# Mutating a minibinder against a bacterial MPN domain protein

The target, an MPN domain-containing protein from Pseudomonadota: MAGQDVFSAEVLGAIYRHAAETYPEECCGFVFADARVHRGENIQNQLNERSPEVYRRSAANGYTFAVADTLLLNRSLRGDNPVRVIYHSHPDVGAYFSREDEDKALFMGQPIHPVTYLVVDVRAGEAMGAKLFEWNGEGFVCSREFPGNP

The starting minibinder, 91 residues long: NFPAELEELMKDLDPEDAKGLLRFVFHQQFLAVKENKDDKDPEARKKRRKRLKEFIDFFRDYAKSLDEEQQEIFNKILDALEKAFDELLDN

Co-folded model of the target and the binder:
């Protein structure tokens, strides 16, 4: 249901451009029900620099939305144009849903948001494709795959 | 200065936005605890517990500024979070 109607070539192209432009760091963003793509601000480097003993990952291998993006996301989920998809990119490691990705998608054992997750495989500054992950009641599973570069 | 940044962010938020920010903060704390689970240093564990208590206290103080209904909702959320983190940090 979530993400079903939003994956046009135009939407994927916008996501892939964001991922390629952000390489070799992780990009993050989301797609609303009306198919609008929002580029998020990844604050992982700021968190890592501020408290490296707590936030061990940098933007090279992690992402965290800025607070303004998180508020926008939460507001959308209360309204008529909710976020359907959260996306992020994996530089040089492939489009898989890591343990860290799953932890980020869960809070106290339940999905933190009623959304799907798109992971973009970016290598040498080029989007190679993406995989969509959905909660099936027990875990996040790959439900769709998309080819690279439109 | 993180408490000061947080206080400024919450200044003009309605209660639903404030609940969202509360969830964001504690989700980040949850992720930080999980990422640092292998750190057995007693001082590091004590520091993590102290930081969580500081955030709990901050939001309880913030809740005092809300009407009675919203204050009760916030404190119920904070009670549940405090219990969940006590269990997480004890394991």
């Amino acid at each position: 249901m979530a993400g079903q109607d939003v994956f046009s070539a135009e939407v994927l192209g916008a996501i892939y451009r964001h991922a390629a432009e952000t390489y070799p760091e992780e990009c993050c963003g989301f797609v609303f029900a009306d198919a609008r793509v929002h580029r998020g601000e990844n604050i992982q480097n700021q968190l890592n620099e501020r408290s490296p003993e707590v936030y061990r990952r940098s933007a090279a291998n992690g992402y965290t939305f800025a607070v303004a993006d998180t508020l926008l996301l939460n507001r959308s989920l209360r309204g008529d144009n909710p976020v359907r998809v959260i996306y992020h990119s994996h530089p040089d490691v492939g489009a898989y849903f890591s343990r860290e990705d799953e932890d980020k998608a869960l809070f106290m054992g339940q999905p933190i948001h009623p959304v799907t997750y798109l992971v973009v495989d970016v290598r040498a500054g080029e989007a190679m494709g993406a995989k969509l992950f959905e909660w099936n009641g027990e875990g996040f599973v790959c439900s769709r795959e998309f080819p690279g570069n439109p | 200065n993180f408490p000061a940044e947080l206080e400024e962010l919450m200044k003009d938020l309605d209660p639903e936005d404030a609940k969202g920010l509360l969830r964001f903060v504690f989700h980040q704390q949850f992720l930080a605890v999980k990422e640092n689970k292998d750190d057995k240093d007693p001082e590091a564990r004590k520091k993590r517990r102290k930081r969580l208590k500081e955030f709990i206290d901050f939001f309880r103080d913030y809740a005092k500024s809300l009407d009675e209904e919203q204050q009760e909702i916030f404190n119920k959320i904070l009670d549940a979070l405090e219990k969940a983190f006590d269990e997480l940090l004890d394991n």

The target site combines an arginine-bearing stretch from Arg50 to Arg57, a helical face from Val67 to Arg78, and a patch where Asp103 and Lys104 adjoin the hydrophobic Phe107, Met108 and Ile112. The binder meets it mainly through its second helix.

All structures and binding outcomes here are computed, and only experiments could confirm them. Each candidate is compared with the incumbent, the best design so far. Residues belong to the binder unless marked as the target's.

## Alanine 32 to proline, glutamate 35 to aspartate

Q: Ala32 grazes target Val54, while Glu35 lies against target Arg56 and forms a salt bridge with target Arg57. Is predicted binding preserved, improved or reduced following these mutations?

A: Greatly reduced, and the starting design stays. No reliable bound arrangement emerges. Proline may disrupt the second helix, and the shorter aspartate may not reach its partner.

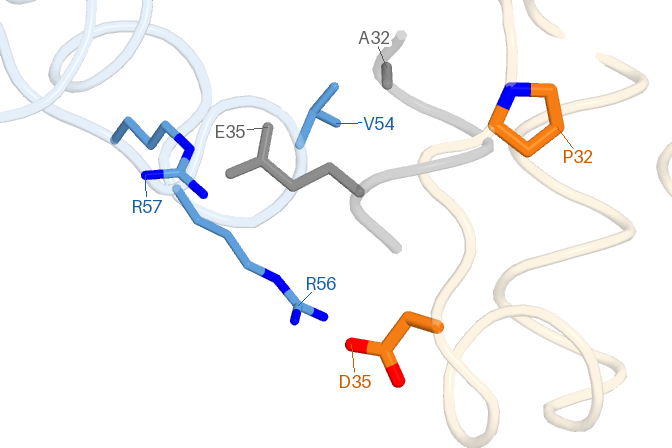
Alanine 32 to proline and glutamate 35 to aspartate, overlaid on the earlier pose near target Val54, Arg56 and Arg57, with old side chains gray, new ones orange and target residues blue. The close-ups each come from a single predicted structure, whose polar contacts are dashed; the text follows the consensus of the predictions, so the two can differ.

## Glycine 20 to aspartate, asparagine 36 to histidine

Q: Gly20 skims target Asn74, and Asn36 hydrogen-bonds to the target's Arg56 and Val54 backbone. Would this candidate bind better or worse than the incumbent?

A: Better, by prediction, so both mutations carry forward. Asp20 rests on target Asn74 and pairs with target Arg78. His36 keeps the old hydrogen bonds, adds one to the target's Glu53 backbone and packs against the loop. Either could explain the gain.

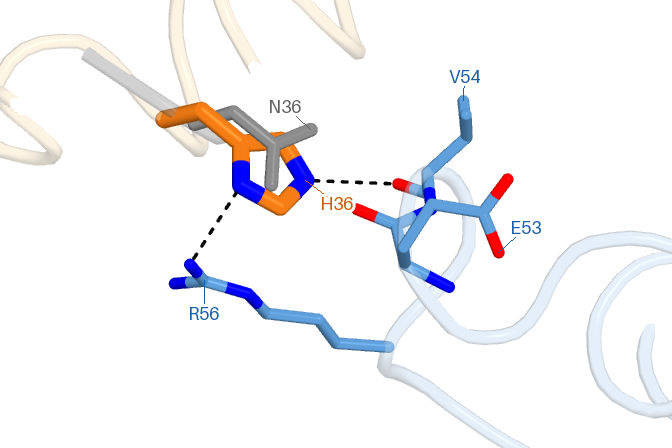
Asparagine 36 to histidine, beside target Glu53, Val54 and Arg56.

## Phenylalanine 24 to tyrosine, alanine 32 to leucine, lysine 47 to leucine

Q: Phe24 sits on target Thr64, Val67 and Thr70, Ala32 grazes target Val54, and Lys47 has no lasting partner. Would these mutations help or hurt the modelled interaction?

A: Neither, really, so the incumbent remains. Tyr24 trades target Thr64 for a hydrogen bond to the target's Phe65 backbone, and Leu32 covers target Val54 and Tyr55. His36 loses a hydrogen bond, so gains and losses may cancel.

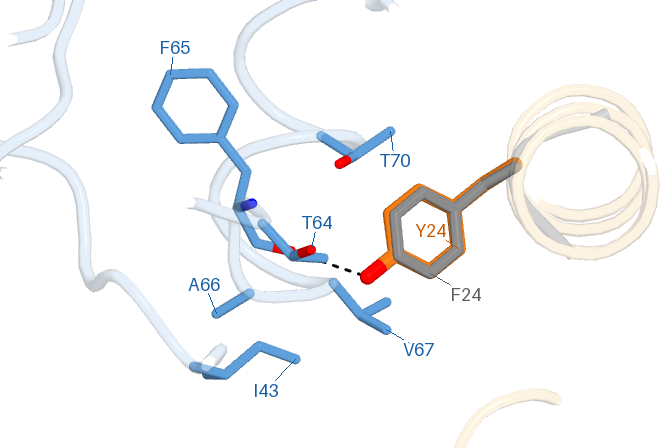
Phenylalanine 24 to tyrosine, among target Thr64, Phe65, Val67 and Thr70.

## Glutamate 5 to alanine, leucine 31 to alanine

Q: Glu5 forms a salt bridge with target Arg50, and Leu31 leans on target Asp103 and Lys104. Does this pair improve predicted binding, or is it a liability?

A: It's a serious liability and is dropped. Neither alanine holds a contact, and Phe24 and Lys34 also lose packing. A methyl group probably replaces neither the charge nor the bulk.

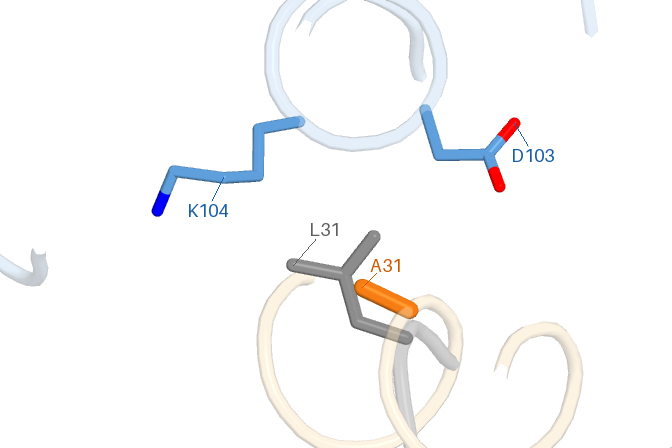
Leucine 31 to alanine, facing target Asp103 and Lys104.

## Phenylalanine 2 to glutamate, aspartate 20 to histidine, arginine 51 to aspartate

Q: Asp20 engages target Asn74 and Arg78, while Phe2 and Arg51 only brush target Arg50 and Val54, respectively. Is computed binding preserved, improved or reduced?

A: Sharply reduced, leaving the incumbent in place. His20 keeps target Asn74 but loses the salt bridge, a plausible cost. Neither new acid finds a steady partner.

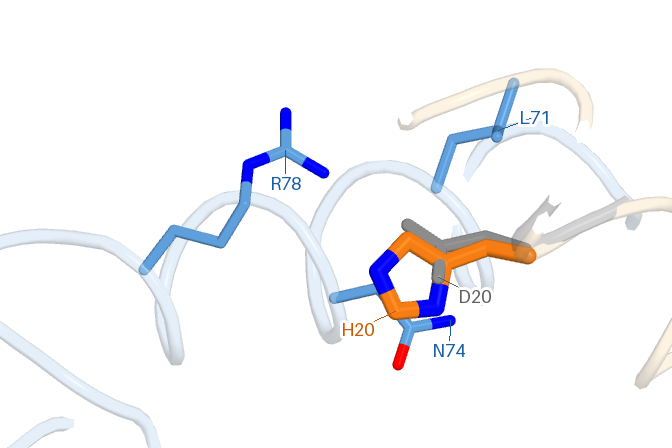
Aspartate 20 to histidine, near target Leu71, Asn74 and Arg78.

## Aspartate 17 to proline, arginine 51 to glutamate

Q: Asp17 pairs with target Arg75 and Arg78, and Arg51 skims target Val54. Would this candidate be expected to bind better or worse?

A: Far worse, and it is discarded. The model cannot place the binder confidently. Proline removes a charge that serves two arginines and may distort the helix, though the charge reversal at 51 could contribute.

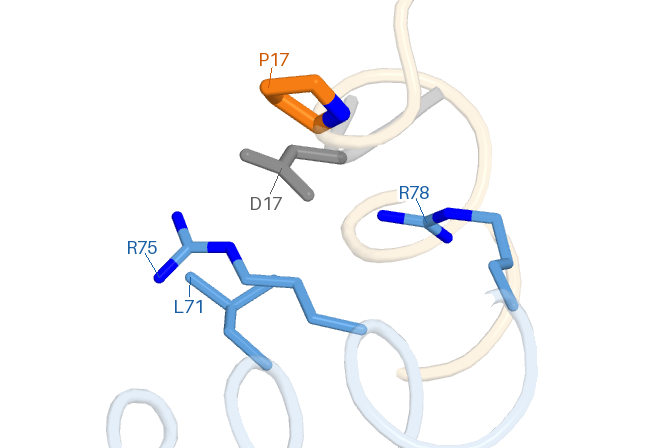
Aspartate 17 to proline, overlaid on the earlier pose by target Leu71, Arg75 and Arg78.

## Arginine 23 to phenylalanine, glutamine 70 to serine, leucine 81 to phenylalanine

Q: Arg23 grazes target Phe107, Leu81 packs against it, and Gln70 has no steady contact. Would these mutations help or hurt?

A: They are predicted to help, and all three enter the new incumbent. Both new rings meet target Phe107, and Phe23 also reaches target Ile112, while Ser70 stays unengaged. Aromatic cover probably suits this hydrophobic patch, although no mutation is tested alone.

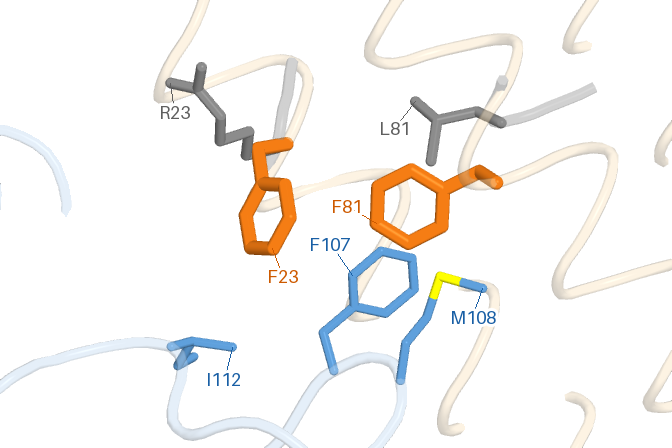
Arginine 23 to phenylalanine and leucine 81 to phenylalanine, around target Phe107, Met108 and Ile112.

## Phenylalanine 24 to tyrosine, alanine 80 to valine

Q: Phe24 now rests on target Thr64 and Thr70, and Ala80 on target Phe107. Is this pair an improvement or a liability?

A: A predicted liability, so it is left behind. Tyr24 again bonds to the target's Phe65 backbone and Val80 keeps target Phe107, but Leu13 and Ala32 lose their contacts. The added bulk may shift the binder.

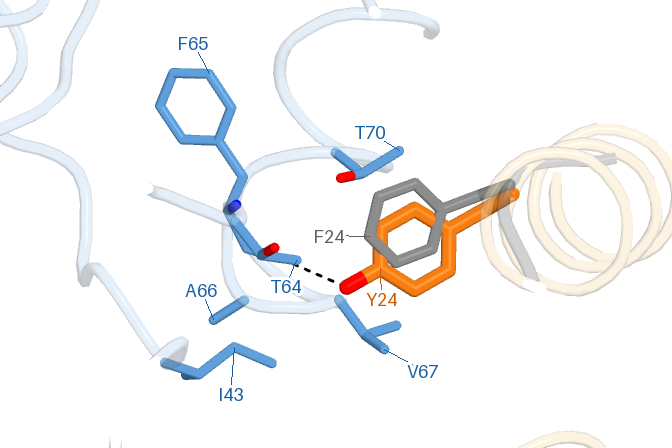
Phenylalanine 24 to tyrosine, with target Thr64, Phe65, Val67 and Thr70.

## Alanine 32 to leucine, lysine 47 to leucine, alanine 80 to asparagine

Q: Ala32 now touches target Val54 and Tyr55, Ala80 touches target Phe107, and Lys47 is unengaged. Is modelled binding preserved, improved or reduced?

A: Reduced, and the incumbent stands. Leu32 keeps both partners, but Asn80 leaves target Phe107. Both leucines appeared in an earlier neutral candidate, which casts suspicion on polar Asn80, though the background differs.

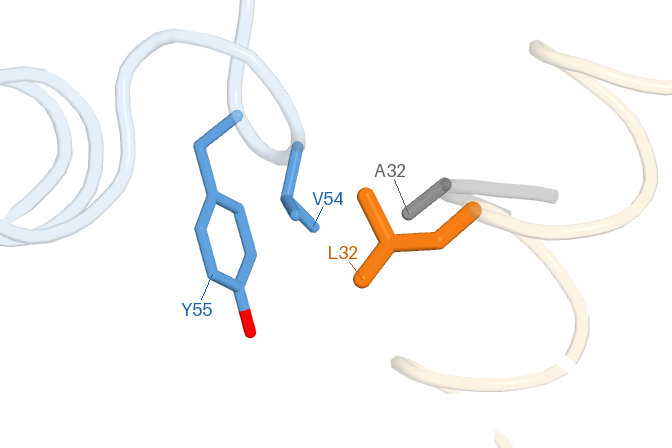
Alanine 32 to leucine, against target Val54 and Tyr55.

## Phenylalanine 81 to tyrosine, lysine 83 to phenylalanine, glutamate 87 to alanine

Q: Phe81 meets target Phe107, Lys83 lies along target Met108, and Glu87 has no regular partner. Would this candidate bind better or worse?

A: Worse in the prediction, so it is set aside. Tyr81 retains target Phe107, but Phe83 misses target Met108 and Phe23 loses target Ile112. Looser coverage of the patch may be responsible.

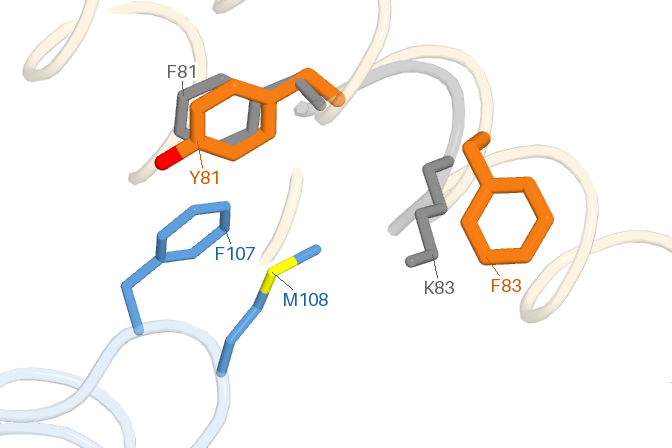
Phenylalanine 81 to tyrosine and lysine 83 to phenylalanine, by target Phe107 and Met108.

## Phenylalanine 23 to valine, histidine 27 to asparagine, lysine 83 to arginine

Q: Phe23 and His27 both cover target Phe107 and Ile112. His27 also contacts the target's Lys104 and hydrogen-bonds to its Leu106 backbone, while Lys83 touches target Met108. Would these mutations help or hurt predicted binding?

A: Hurt, badly, and none is kept. Val23 reaches only target Phe107, Asn27 hardly engages, and Arg83 loses target Met108. The smaller side chains at 23 and 27 likely leave the patch underfilled.

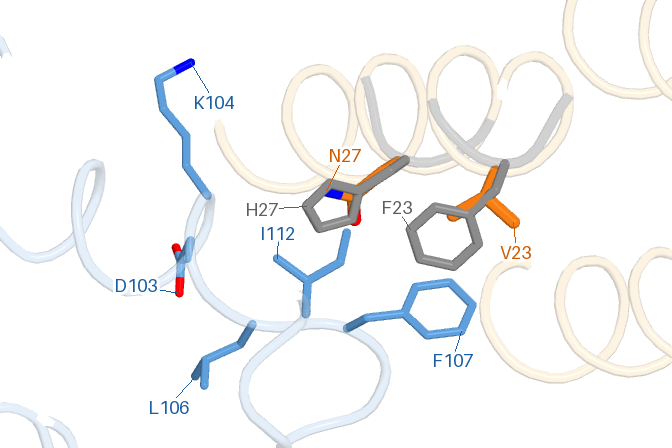
Histidine 27 to asparagine and phenylalanine 23 to valine, near target Lys104, Leu106, Phe107 and Ile112.

## Glutamate 5 to tyrosine, phenylalanine 81 to leucine

Q: Glu5 pairs with target Arg50, and Phe81 packs against target Phe107. Does this candidate improve computed binding, or is it a liability?

A: It's a liability, and the incumbent holds. Tyr5 gives up the salt bridge. Leu81 still touches target Phe107, but Phe23 slips off target Ile112. Either loss could matter.

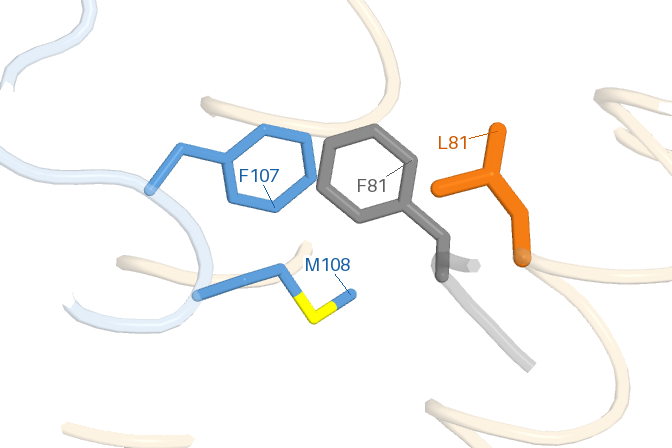
Phenylalanine 81 to leucine, beside target Phe107 and Met108.

## Leucine 31 to glutamine, phenylalanine 81 to methionine

Q: Leu31 spans target Asp103 and Lys104, and Phe81 adjoins target Phe107. Is predicted binding preserved, improved or reduced?

A: Heavily reduced, so neither mutation survives. Met81 keeps its partner, but Gln31 holds only target Lys104. Despite its charged neighbors, position 31 may need a nonpolar group against their carbon stems.

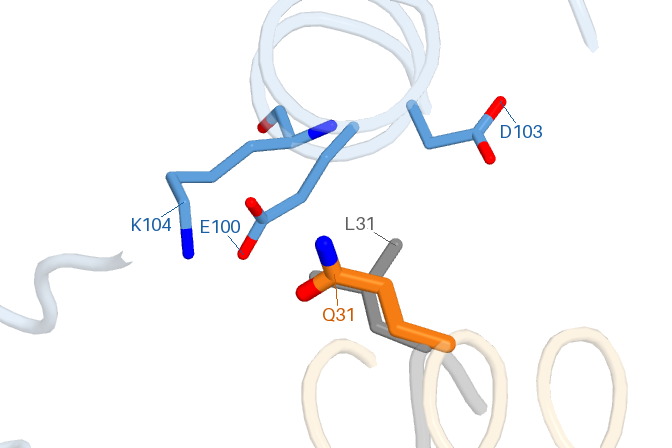
Leucine 31 to glutamine, near target Glu100, Asp103 and Lys104.

## Glutamate 16 to threonine, alanine 32 to aspartate, arginine 51 to methionine

Q: Glu16 skims target Arg78, Ala32 contacts target Val54 and Tyr55, and Arg51 brushes target Val54. Would this candidate bind better or worse?

A: Much worse, as modelled, and it is rejected. Thr16 and Met51 settle against those same partners, but Asp32 loses target Tyr55, and Lys34, Glu35 and His36 each lose a contact. A charge against valine may unsettle this end of the helix.

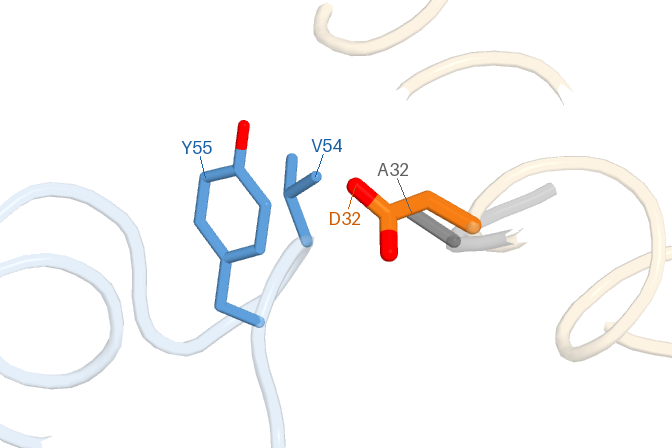
Alanine 32 to aspartate, facing target Val54 and Tyr55.

## Alanine 32 to tryptophan, phenylalanine 81 to isoleucine

Q: Ala32 fits against target Val54 and Tyr55, and Phe81 against target Phe107. Would these mutations help or hurt?

A: They are expected to hurt, so the incumbent stays. Trp32, perhaps too bulky, keeps only target Val54. Ile81 moves to target Met108, and Phe23 loses target Ile112, as in every candidate that replaces Phe81.

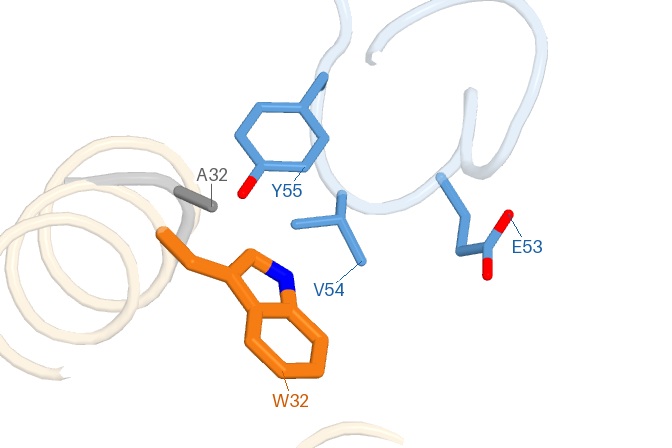
Alanine 32 to tryptophan, by target Glu53, Val54 and Tyr55.

## Leucine 31 to glutamine, lysine 34 to tyrosine

Q: Leu31 packs against target Asp103 and Lys104, and Lys34 forms a salt bridge with target Asp103. Is this pair an improvement or a liability?

A: A major predicted liability, and it is dropped. Gln31 holds only target Asp103, while Tyr34 hydrogen-bonds to target Arg99. That bond apparently cannot offset the lost packing and charge pairing.

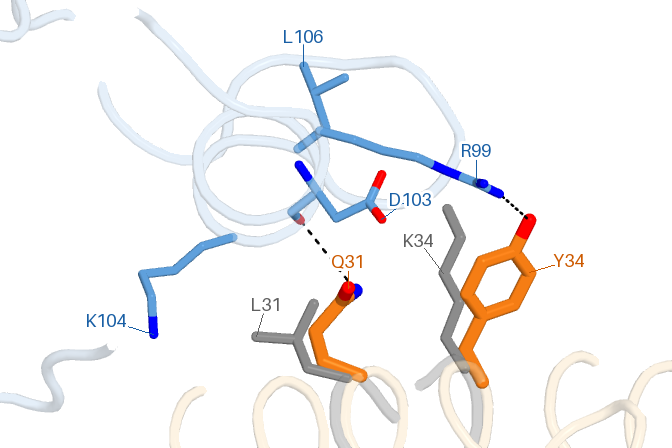
Leucine 31 to glutamine and lysine 34 to tyrosine, near target Arg99, Asp103 and Lys104.

## Aspartate 20 to serine, lysine 34 to asparagine

Q: Asp20 touches target Asn74 and pairs with target Arg78, while Lys34 pairs with target Asp103. Is computed binding preserved, improved or reduced?

A: Reduced, and the incumbent is unchanged. Ser20 keeps only target Asn74, and Asn34 scarcely reaches target Asp103. Losing both salt bridges is the likely cause.

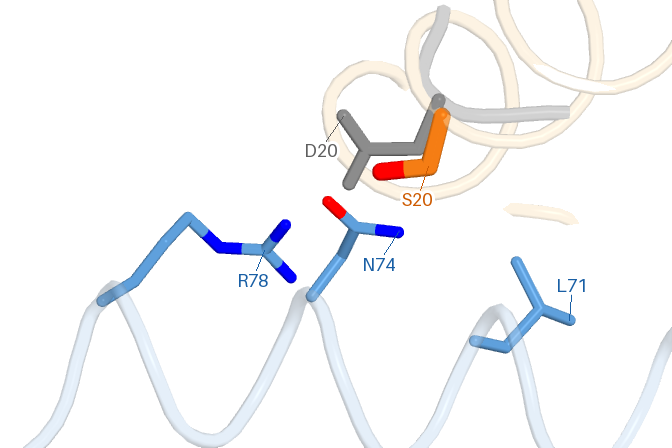
Aspartate 20 to serine, beside target Leu71, Asn74 and Arg78.

## The final design and what the target wants

The best design overall carries Asp20, Phe23, His36, Ser70 and Phe81. It has a confidently modelled interface and is predicted to bind better than the start.

Its sequence: NFPAELEELMKDLDPEDAKDLLFFVFHQQFLAVKEHKDDKDPEARKKRRKRLKEFIDFFRDYAKSLDEESQEIFNKILDAFEKAFDELLDN

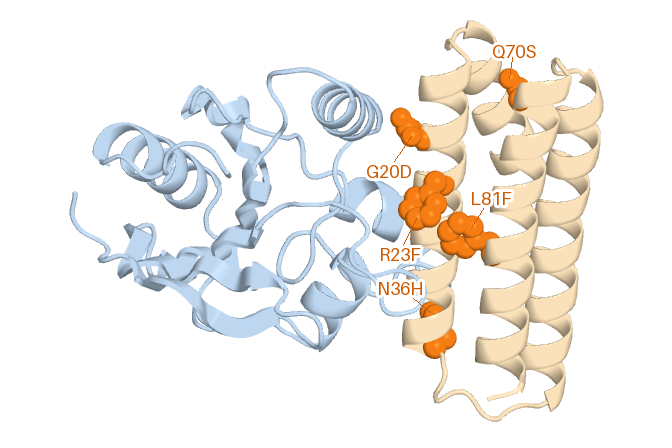
The final complex, with the target pale blue, the binder pale orange and side chains that differ from the start as orange spheres.

Because mutations come in groups, individual preferences are inferences. The predictions favor covering target Phe107 and Ile112 with rings, using Phe23, His27 and Phe81, with a small Ala80 alongside and Lys83 on target Met108. They also favor nonpolar Leu31 against target Asp103 and Lys104, and give no reason to replace Phe24.

Around this packing, they favor complementary charges: acids at 17 and 20 for target Arg75 and Arg78, Glu5 for target Arg50, Glu35 for target Arg57, and Lys34 for target Asp103. His36 supplies hydrogen bonds to the target's loop near Val54, where alanine suffices at 32.

The predictions argue against prolines in the second helix, shrinking the rings at 23 and 27, alanine or glutamine at 31, aspartate or tryptophan at 32, and giving up salt bridges.